# Sequence changes in an antibody Fv against a MoaD family protein

The antibody Fv covered a surface of helices and adjoining loops on a MoaD family protein from Candidatus Methanomethylicaceae. This surface mixed acidic and nonpolar side chains with arginines and exposed backbone. All structures and binding effects described here were computed, not measured, and may be mistaken.

Target sequence: MRVKAEFFADLREKVGCPVKEVDFPGRTVLDLVAEIDALSGGGFMRHIVEGGRLKDLVKVLVNGRDIRGISGLYTELKEGDVVSFFPPVAGG

Starting Fv: VH: EVQLVQSGAEVKKPGESLKISCKGSGYTFTAYWIGWVRQMPGKGLEWMGMIYTHSGAAYYSEKFKVQVTISADKSISTAYLQWSSLKASDTAMYYCARNDPRRPLGLYYWGQGTLVTVSS VL: DIVMTQTPLSLSVTPGQPASISCRSSQSLEVAPGLYPLHWYLQKPGQSPQLLIYEASKRFSGVPDRFSGSGSGTDFTLKISRVEAEDVGVYYCMQLGVFPGTFGQGTKVEIK

A model of the two together, with the target as the first chain:
Amino acid sequence: MRVKAEFFADLREKVGCPVKEVDFPGRTVLDLVAEIDALSGGGFMRHIVEGGRLKDLVKVLVNGRDIRGISGLYTELKEGDVVSFFPPVAGG
Amino acid sequence: EVQLVQSGAEVKKPGESLKISCKGSGYTFTAYWIGWVRQMPGKGLEWMGMIYTHSGAAYYSEKFKVQVTISADKSISTAYLQWSSLKASDTAMYYCARNDPRRPLGLYYWGQGTLVTVSS
Amino acid sequence: DIVMTQTPLSLSVTPGQPASISCRSSQSLEVAPGLYPLHWYLQKPGQSPQLLIYEASKRFSGVPDRFSGSGSGTDFTLKISRVEAEDVGVYYCMQLGVFPGTFGQGTKVEIK
Repeated sequence: MRVKAEFFADLREKVGCPVKEVDFPGRTVLDLVAEIDALSGGGFMRHIVEGGRLKDLVKVLVNGRDIRGISGLYTELKEGDVVSFFPPVAGG
Repeated sequence: EVQLVQSGAEVKKPGESLKISCKGSGYTFTAYWIGWVRQMPGKGLEWMGMIYTHSGAAYYSEKFKVQVTISADKSISTAYLQWSSLKASDTAMYYCARNDPRRPLGLYYWGQGTLVTVSS
Repeated sequence: DIVMTQTPLSLSVTPGQPASISCRSSQSLEVAPGLYPLHWYLQKPGQSPQLLIYEASKRFSGVPDRFSGSGSGTDFTLKISRVEAEDVGVYYCMQLGVFPGTFGQGTKVEIK
């Protein structure tokens, strides 16, 4: 499946771009994060995930909806979805 | 039909290297994670880690992180568990297991196991 | 690491009678509203573990309806409404909502 990944703040530099089309055989947000981690040379996963769940204060939106309100990292993706990654915001 | 077929039993000496395999069939191998589980003789099950077979990204239990390497060769639909230097305490049954694409946080289909015996 | 505690560790059951196994986690397993990656496995003598119940309460394909799971938060239960001879083995609960995945100690079920 193909999705559009959007990266905000420091994640743009970690990935090397503000937007990337990602073509991968997986179905979930976790699968997408693992794919982006490998595509960016490692290190992306640790900014998003800690211990198999989303890090505190990280936001991931699928078509504008926060995945914490759907199924978290289990959230199923569809062809053409837009997935937005926001890093932890340092206090205030 | 989903099948995970593991390599045969191994008898090794301490200090030797070993690479055991788990071949997936009946599904698109690269769409799934493969996990590894250890069972020491007479003991319970221990999760060792998982790999996303498409990217090769592997995630480990801290207990096993420096003891084993988890890898995959997607061209032959095979995941691997590897030791550079075996210890007698590595004697155990080792299982591979696959997740479900809609439910990634689980082990749904299991291989038959590979018995590894490490003795002098 | 999340500690998974099973009770009892051993259970001797007369055929046709019910059995119940408890699994308690050291912290909540909820990863999203109503979603608990808590699974139950049976390992029959000499066999690989097999999935019975996934996500606390859902029966896996081909699993008889005498097996049921329930619970939420930190407390989960596997029930067998009528134990049969083929149900002998060791039952494990397992969580994979937080890495590392962790198993309970196992509950040995035998026929008396």

Binder residues carry the prefix H: (heavy chain) or L: (light chain), and target residues have none. Numbering is sequential along each chain.

In the starting model, H:W33 and H:Y52 lay against the helical surface around D31 and A34, while H:H54 and H:Y59 hydrogen-bonded to E35 and D37, respectively. CDR-H3 reached R27, T28, Y74 and E76. The light chain met S71, Y74 and the loop from G51 to R53.

## 1. H:T30Q and L:S28H

Our calculations indicated that H:T30Q with L:S28H favored complex formation relative to the starting design. L:S28 had only grazed R53, whereas L:H28 formed a backbone hydrogen bond with it. H:Q30, like the threonine before it, made marginal contact with P25. The new bond may have helped, although neither change was tested alone. This mutant became the current lead.

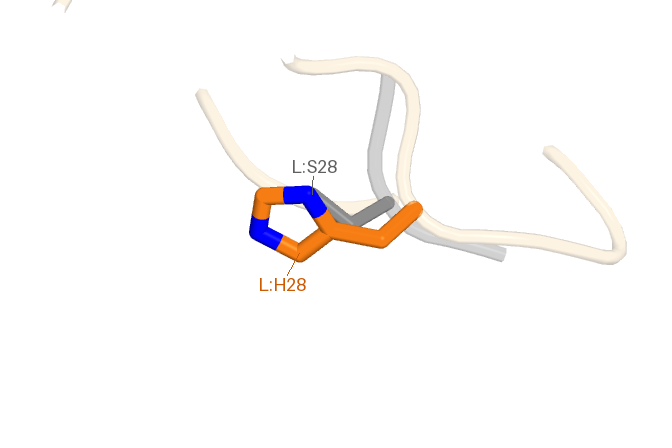
L:S28H, with the old side chain gray and the new one orange; target residues, blue in close-ups, were too distant to be drawn here. Each close-up shows one of several predicted models, with close polar atoms joined by dashes; only those that persist from model to model count as bonds in the text.

## 2. L:F99Y

The L:F99Y mutation was predicted to compromise affinity severely. In CDR-L3, L:F99 had rested against G51 and G52 and shared a backbone-to-backbone hydrogen bond with G51. The mutant could not be placed reliably on the target. Tyrosine adds only a hydroxyl, so the site may have lacked room or a partner for that polar group. Phenylalanine was retained.

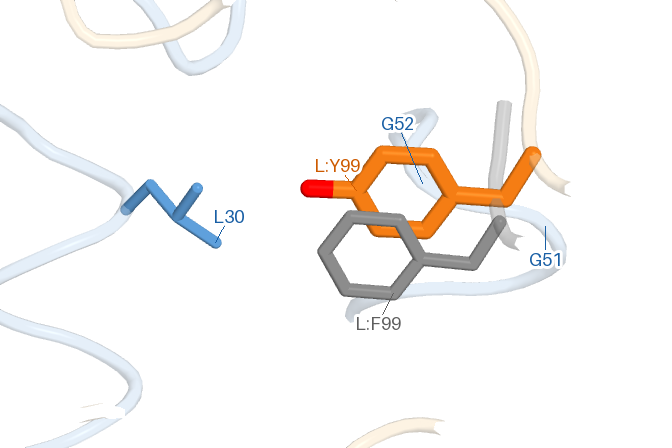
L:F99Y beside target residues L30, G51 and G52.

## 3. L:A32T and L:P37S

With L:A32T and L:P37S installed, the Fv was expected to bind about as well as the current lead. In CDR-L1, L:T32 kept alanine's contact with S71 and added a hydrogen bond to the R68 backbone. However, L:S37 lost proline's faint contact with Y74, and L:L35 also left that ring. These effects may have offset each other, and neither change was kept.

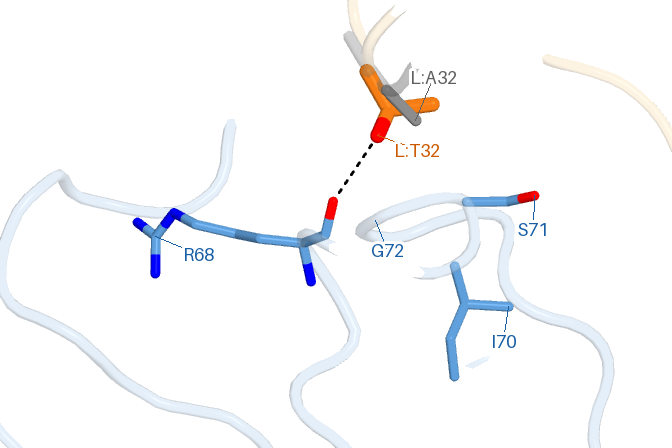
L:A32T with target residues R68, I70, S71 and G72.

## 4. H:H54V and H:S55R

Our calculations indicated that H:H54V with H:S55R was roughly neutral toward complex formation. In CDR-H2, H:V54 still touched P25 but lacked histidine's hydrogen bond to E35. Where serine had simply contacted E35, H:R55 formed a salt bridge and extended to A38 and L39. H:Y52 also switched its hydrogen bond from the G26 backbone to E35. The new interactions plausibly compensated for those lost. The current lead was unchanged.

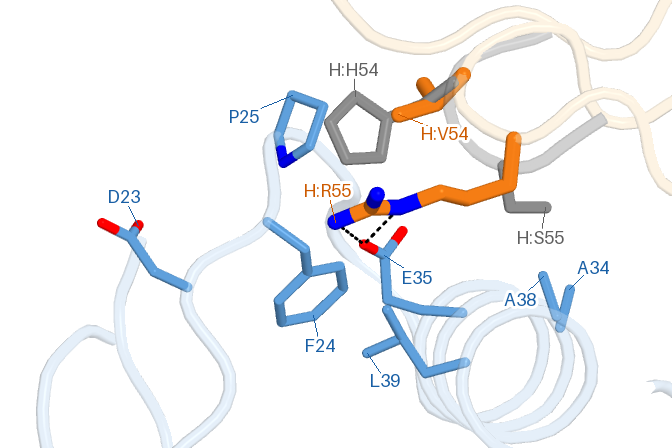
H:S55R and H:H54V near target residues including P25, E35, A38 and L39.

## 5. H:H54Y and L:A32L

The H:H54Y and L:A32L mutations together sharply reduced predicted affinity. H:H54 had bridged P25 and E35, and L:A32 had sat against S71, but no dependable model of the mutant complex emerged. Both replacements were larger, so crowding at either site was a possible cause. The pair was discarded.

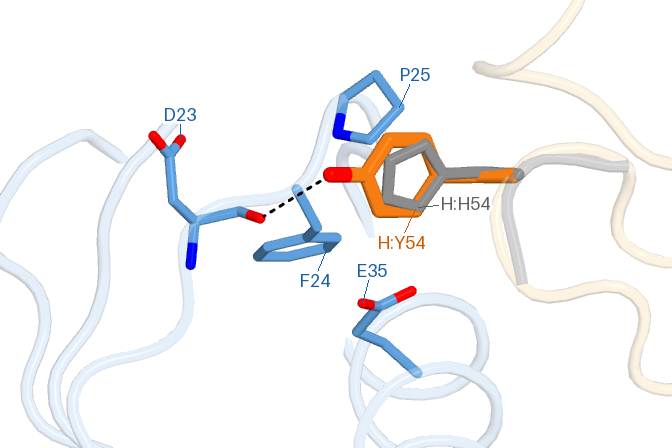
H:H54Y beside target residues D23, F24, P25 and E35.

## 6. H:W33Y and H:L105D

With H:W33Y and H:L105D installed, the Fv was predicted to be a far inferior binder. H:W33 had covered L30 and A34 while hydrogen-bonding to D31, and H:L105 had contacted L30 and Y74. The mutant's position on the target was uncertain. A smaller ring and a carboxylate may have suited the nonpolar patch around L30 poorly, though their effects could not be separated. Neither was adopted.

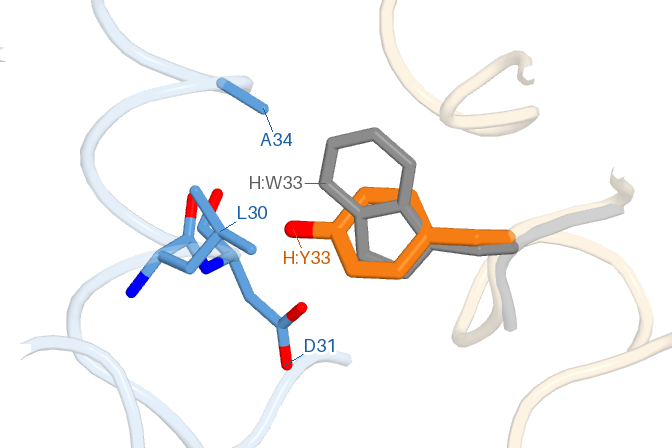
H:W33Y laid onto the earlier design's pose, with target residues L30, D31 and A34.

## 7. H:A31M and H:P104Y

Our calculations indicated that H:A31M with H:P104Y strongly disfavored complex formation. H:A31 had touched P25 and H:P104 had lain against Y74, while the mutant gave no trustworthy bound arrangement. Both changes added bulk, and removing proline may also have loosened CDR-H3. The current lead was retained.

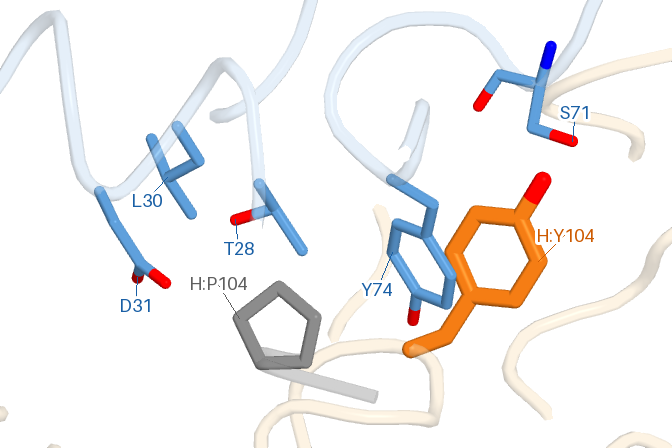
H:P104Y superimposed on the earlier design's pose, with target residues T28, L30, D31, S71 and Y74.

## 8. H:H54R and H:Y59E

The H:H54R and H:Y59E mutations greatly compromised computed affinity. H:H54 had bonded to E35, and H:Y59 had bonded to D37 while leaning on M45. The new contacts could not be assigned with confidence. Glutamate near D37 may have introduced charge repulsion, but a poor fit of the arginine was also possible. Both changes were dropped.

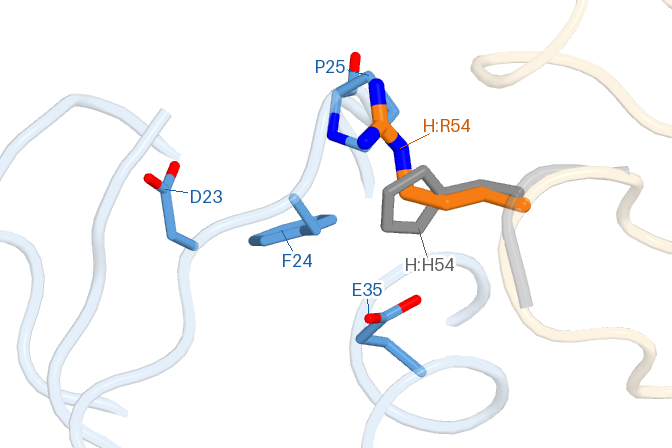
H:H54R laid onto the earlier design's pose, near target residues D23, F24, P25 and E35.

## 9. H:Y59P

With H:Y59P installed, the Fv was expected to be an inferior binder. Proline preserved neither the hydrogen bond to D37 nor the contact with M45. H:S55 gained a hydrogen bond to the A34 backbone and H:A57 came against A34, but these additions apparently did not replace tyrosine's combination of polar and nonpolar contacts. Tyrosine was kept.

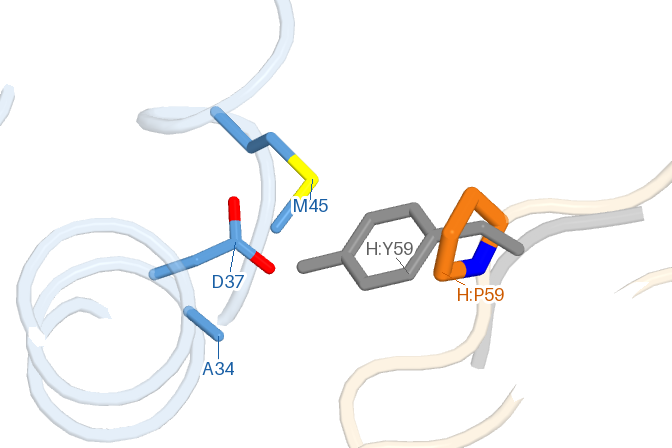
H:Y59P with target residues A34, D37 and M45.

## 10. L:P33K and L:V98F

Our calculations indicated that L:P33K with L:V98F disfavored complex formation. L:P33 had brushed R68 and I70, whereas lysine found no stable partner. L:V98 had contacted G51 and R53, but phenylalanine retained only R53. The backbone hydrogen bond from L:H28 to R53 also disappeared, suggesting a poorer fit along this target loop. The mutant was set aside.

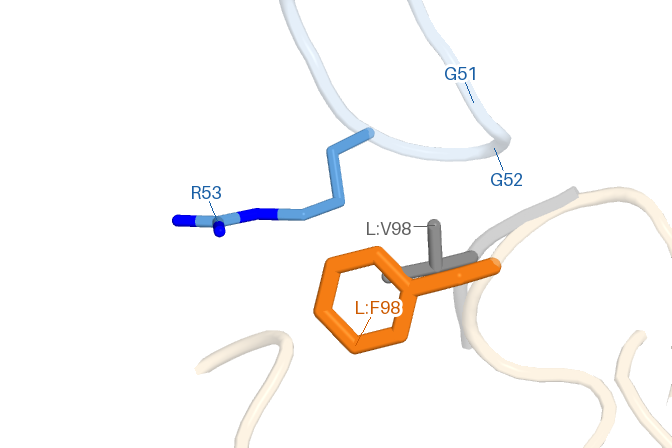
L:V98F beside target residues G51, G52 and R53.

## 11. H:S55D and L:F99S

The H:S55D and L:F99S mutations were predicted to weaken affinity drastically. H:S55 had adjoined E35 and L:F99 had covered G51 and G52, but the mutant's binding geometry was unresolved. Aspartate may have repelled E35, and serine lacked the flat ring that can lie against glycine backbone. Either could have accounted for the loss, and neither was carried forward.

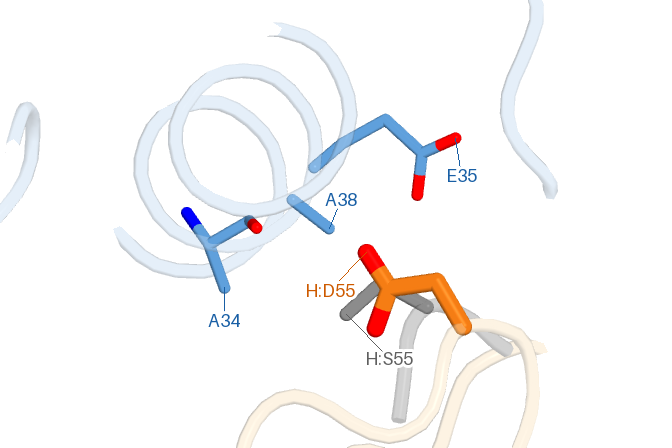
H:S55D superimposed on the earlier design's pose, with target residues A34, E35 and A38.

## 12. H:A31I

With H:A31I installed, the Fv was modelled as a poorer binder than the current lead. Both residues contacted P25 from CDR-H1, so the contacts did not explain the decline. The position may simply have suited a small side chain. Alanine was retained.

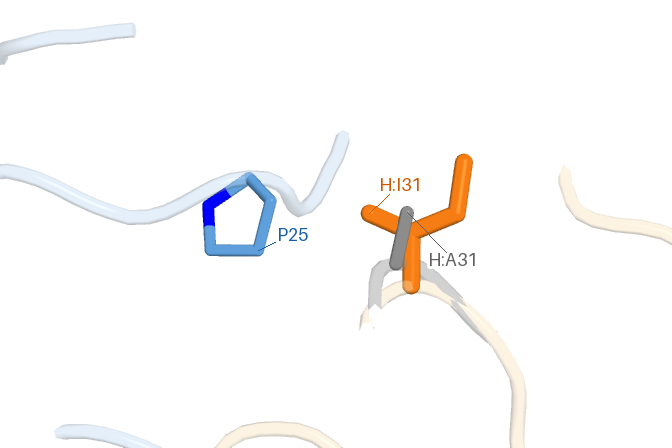
H:A31I next to target residue P25.

## 13. H:S55T and L:L29M

Our calculations indicated that H:S55T with L:L29M disfavored complex formation. H:S55 had lain against E35, and L:L29 had only skimmed R53. Although both changes were chemically conservative, the mutant could not be positioned with confidence, leaving the cause unclear. The current lead stood.

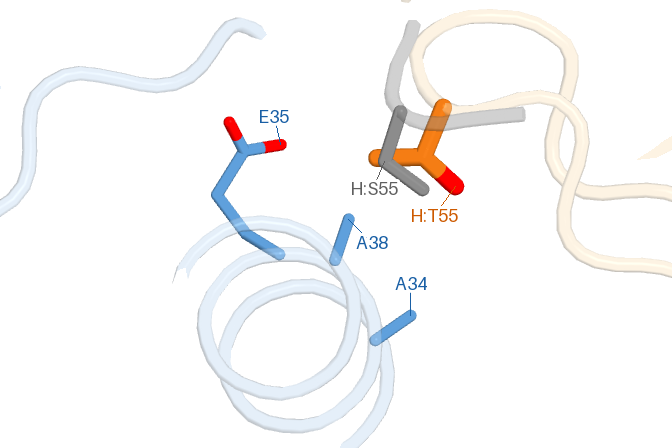
H:S55T near target residues A34, E35 and A38.

## 14. H:H54I and L:V98S

The H:H54I and L:V98S mutations lowered predicted affinity. H:I54 kept the contact with P25 but lost the hydrogen bond to E35. L:S98 exchanged valine's packing against G51 and R53 for a hydrogen bond to the G51 backbone, and H:Y59 lost its bond to D37. The losses probably outweighed the gain, and the pair was not kept.

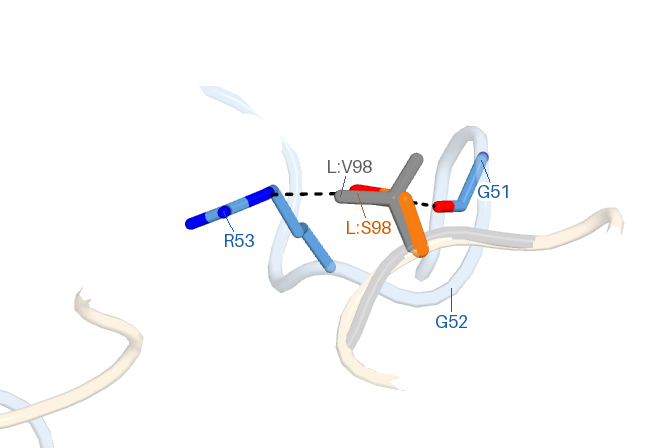
L:V98S with target residues G51, G52 and R53.

## 15. H:P101L

With H:P101L installed, the Fv was predicted to be a far superior binder. Leucine lay against R27 as proline had, and H:Q30 now settled onto P25. The longer, flexible side chain may have fitted the aliphatic part of R27 better, or removing proline may have let CDR-H3 relax. This mutant became the current lead.

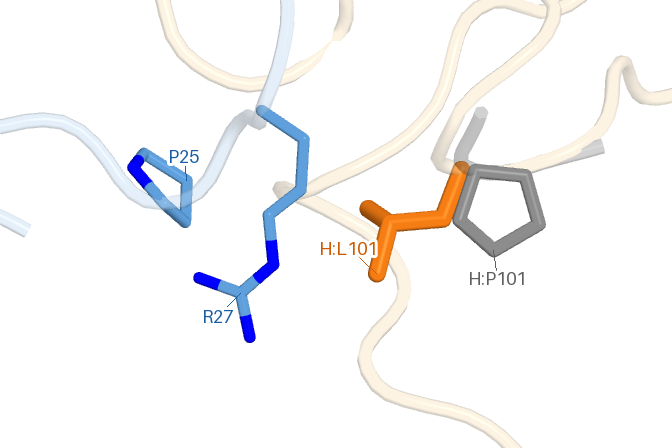
H:P101L beside target residues P25 and R27.

## 16. H:Q30T and H:L101Q

Our calculations indicated that H:Q30T with H:L101Q strongly disfavored complex formation. H:T30 made much less contact with P25 than glutamine had. H:Q101 stayed against R27 and added a hydrogen bond to the P25 backbone, and L:V31 reached Y74. However, H:R103 lost contact with Y74, as did H:P104 with T28 and L30. Looser packing seemed to outweigh the added bond, although neither change could be singled out. Both were rejected.

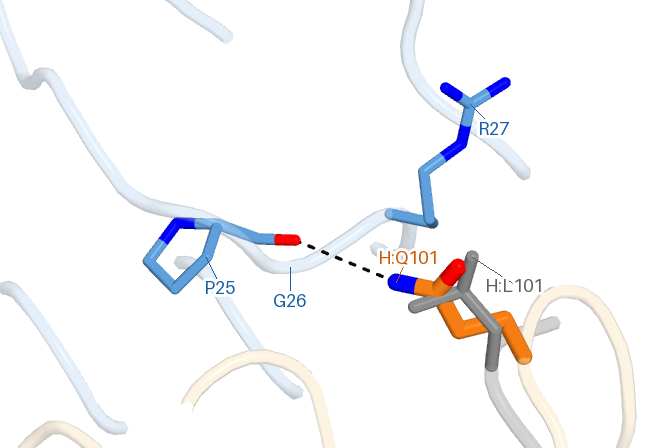
H:L101Q with target residues P25, G26 and R27.

## 17. H:T28R and L:P100S

The H:T28R and L:P100S mutations boosted predicted affinity. H:R28 reached P25, where threonine had made no lasting contact, while neither L:P100 nor L:S100 steadily engaged the target. H:Y59 gained packing against D37, and L:V31 against G52 and R53. In exchange, L:V98 left R53, and the backbone hydrogen bonds of H:L105 with Y74 and L:F99 with G51 were lost. The benefit could have come from either change, and both were carried forward.

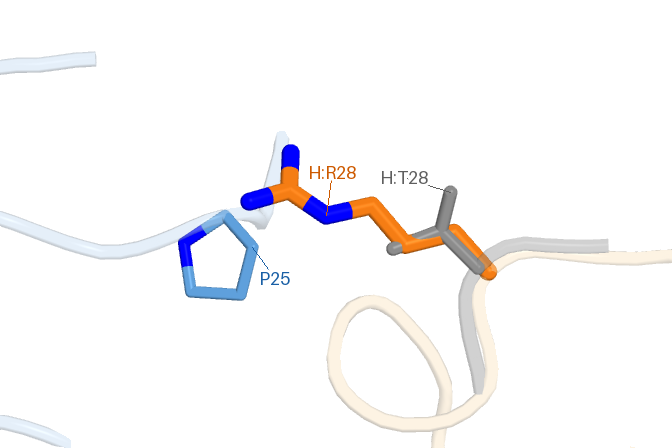
H:T28R next to target residue P25.

## The final design

The best design combined H:T28R, H:T30Q, H:P101L, L:S28H and L:P100S. It was predicted to bind far better than the starting Fv, and its interface was modelled with confidence.

Final Fv: VH: EVQLVQSGAEVKKPGESLKISCKGSGYRFQAYWIGWVRQMPGKGLEWMGMIYTHSGAAYYSEKFKVQVTISADKSISTAYLQWSSLKASDTAMYYCARNDLRRPLGLYYWGQGTLVTVSS VL: DIVMTQTPLSLSVTPGQPASISCRSSQHLEVAPGLYPLHWYLQKPGQSPQLLIYEASKRFSGVPDRFSGSGSGTDFTLKISRVEAEDVGVYYCMQLGVFSGTFGQGTKVEIK

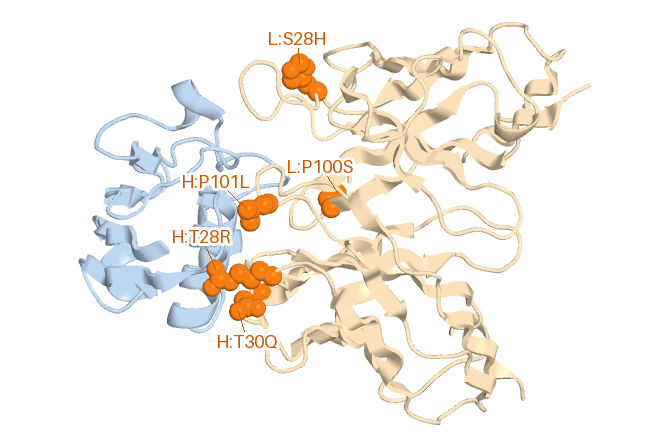
The final complex, with the target pale blue, the binder pale orange and side chains that differ from the start as orange spheres.

## What the predictions favored

On the target's helical face, the predictions favored aromatic residues that both packed and hydrogen-bonded: H:W33 at L30, D31 and A34, H:Y52 at G26, D31 and A34, and H:Y59 at D37 and M45. E35 appeared to need a polar partner, supplied by H:H54 or, in a comparable mutant, by H:R55 and H:Y52.

Along the loops, the clearest single gain came from nonpolar H:L101 against R27. Beside P25, a small H:A31 was preferred, while the longer H:R28 and H:Q30 were supported only as parts of paired changes. H:P104 and H:L105 provided nonpolar cover for L30 and Y74. In the final light chain, L:H28 and L:E30 bonded to R53 through their backbones, L:V98 engaged L30, M45, V49 and G51, and the ring of L:F99 lay against M45 and R46.

Single changes argued against a hydroxyl on L:F99, a bulkier residue at H:A31 and proline in place of H:Y59. Paired changes suggested, less firmly, avoiding acidic residues near E35, D37 or the L30 patch, and larger side chains at H:H54, H:P104 or L:V98. An added hydrogen bond generally brought no predicted benefit when existing packing was lost with it.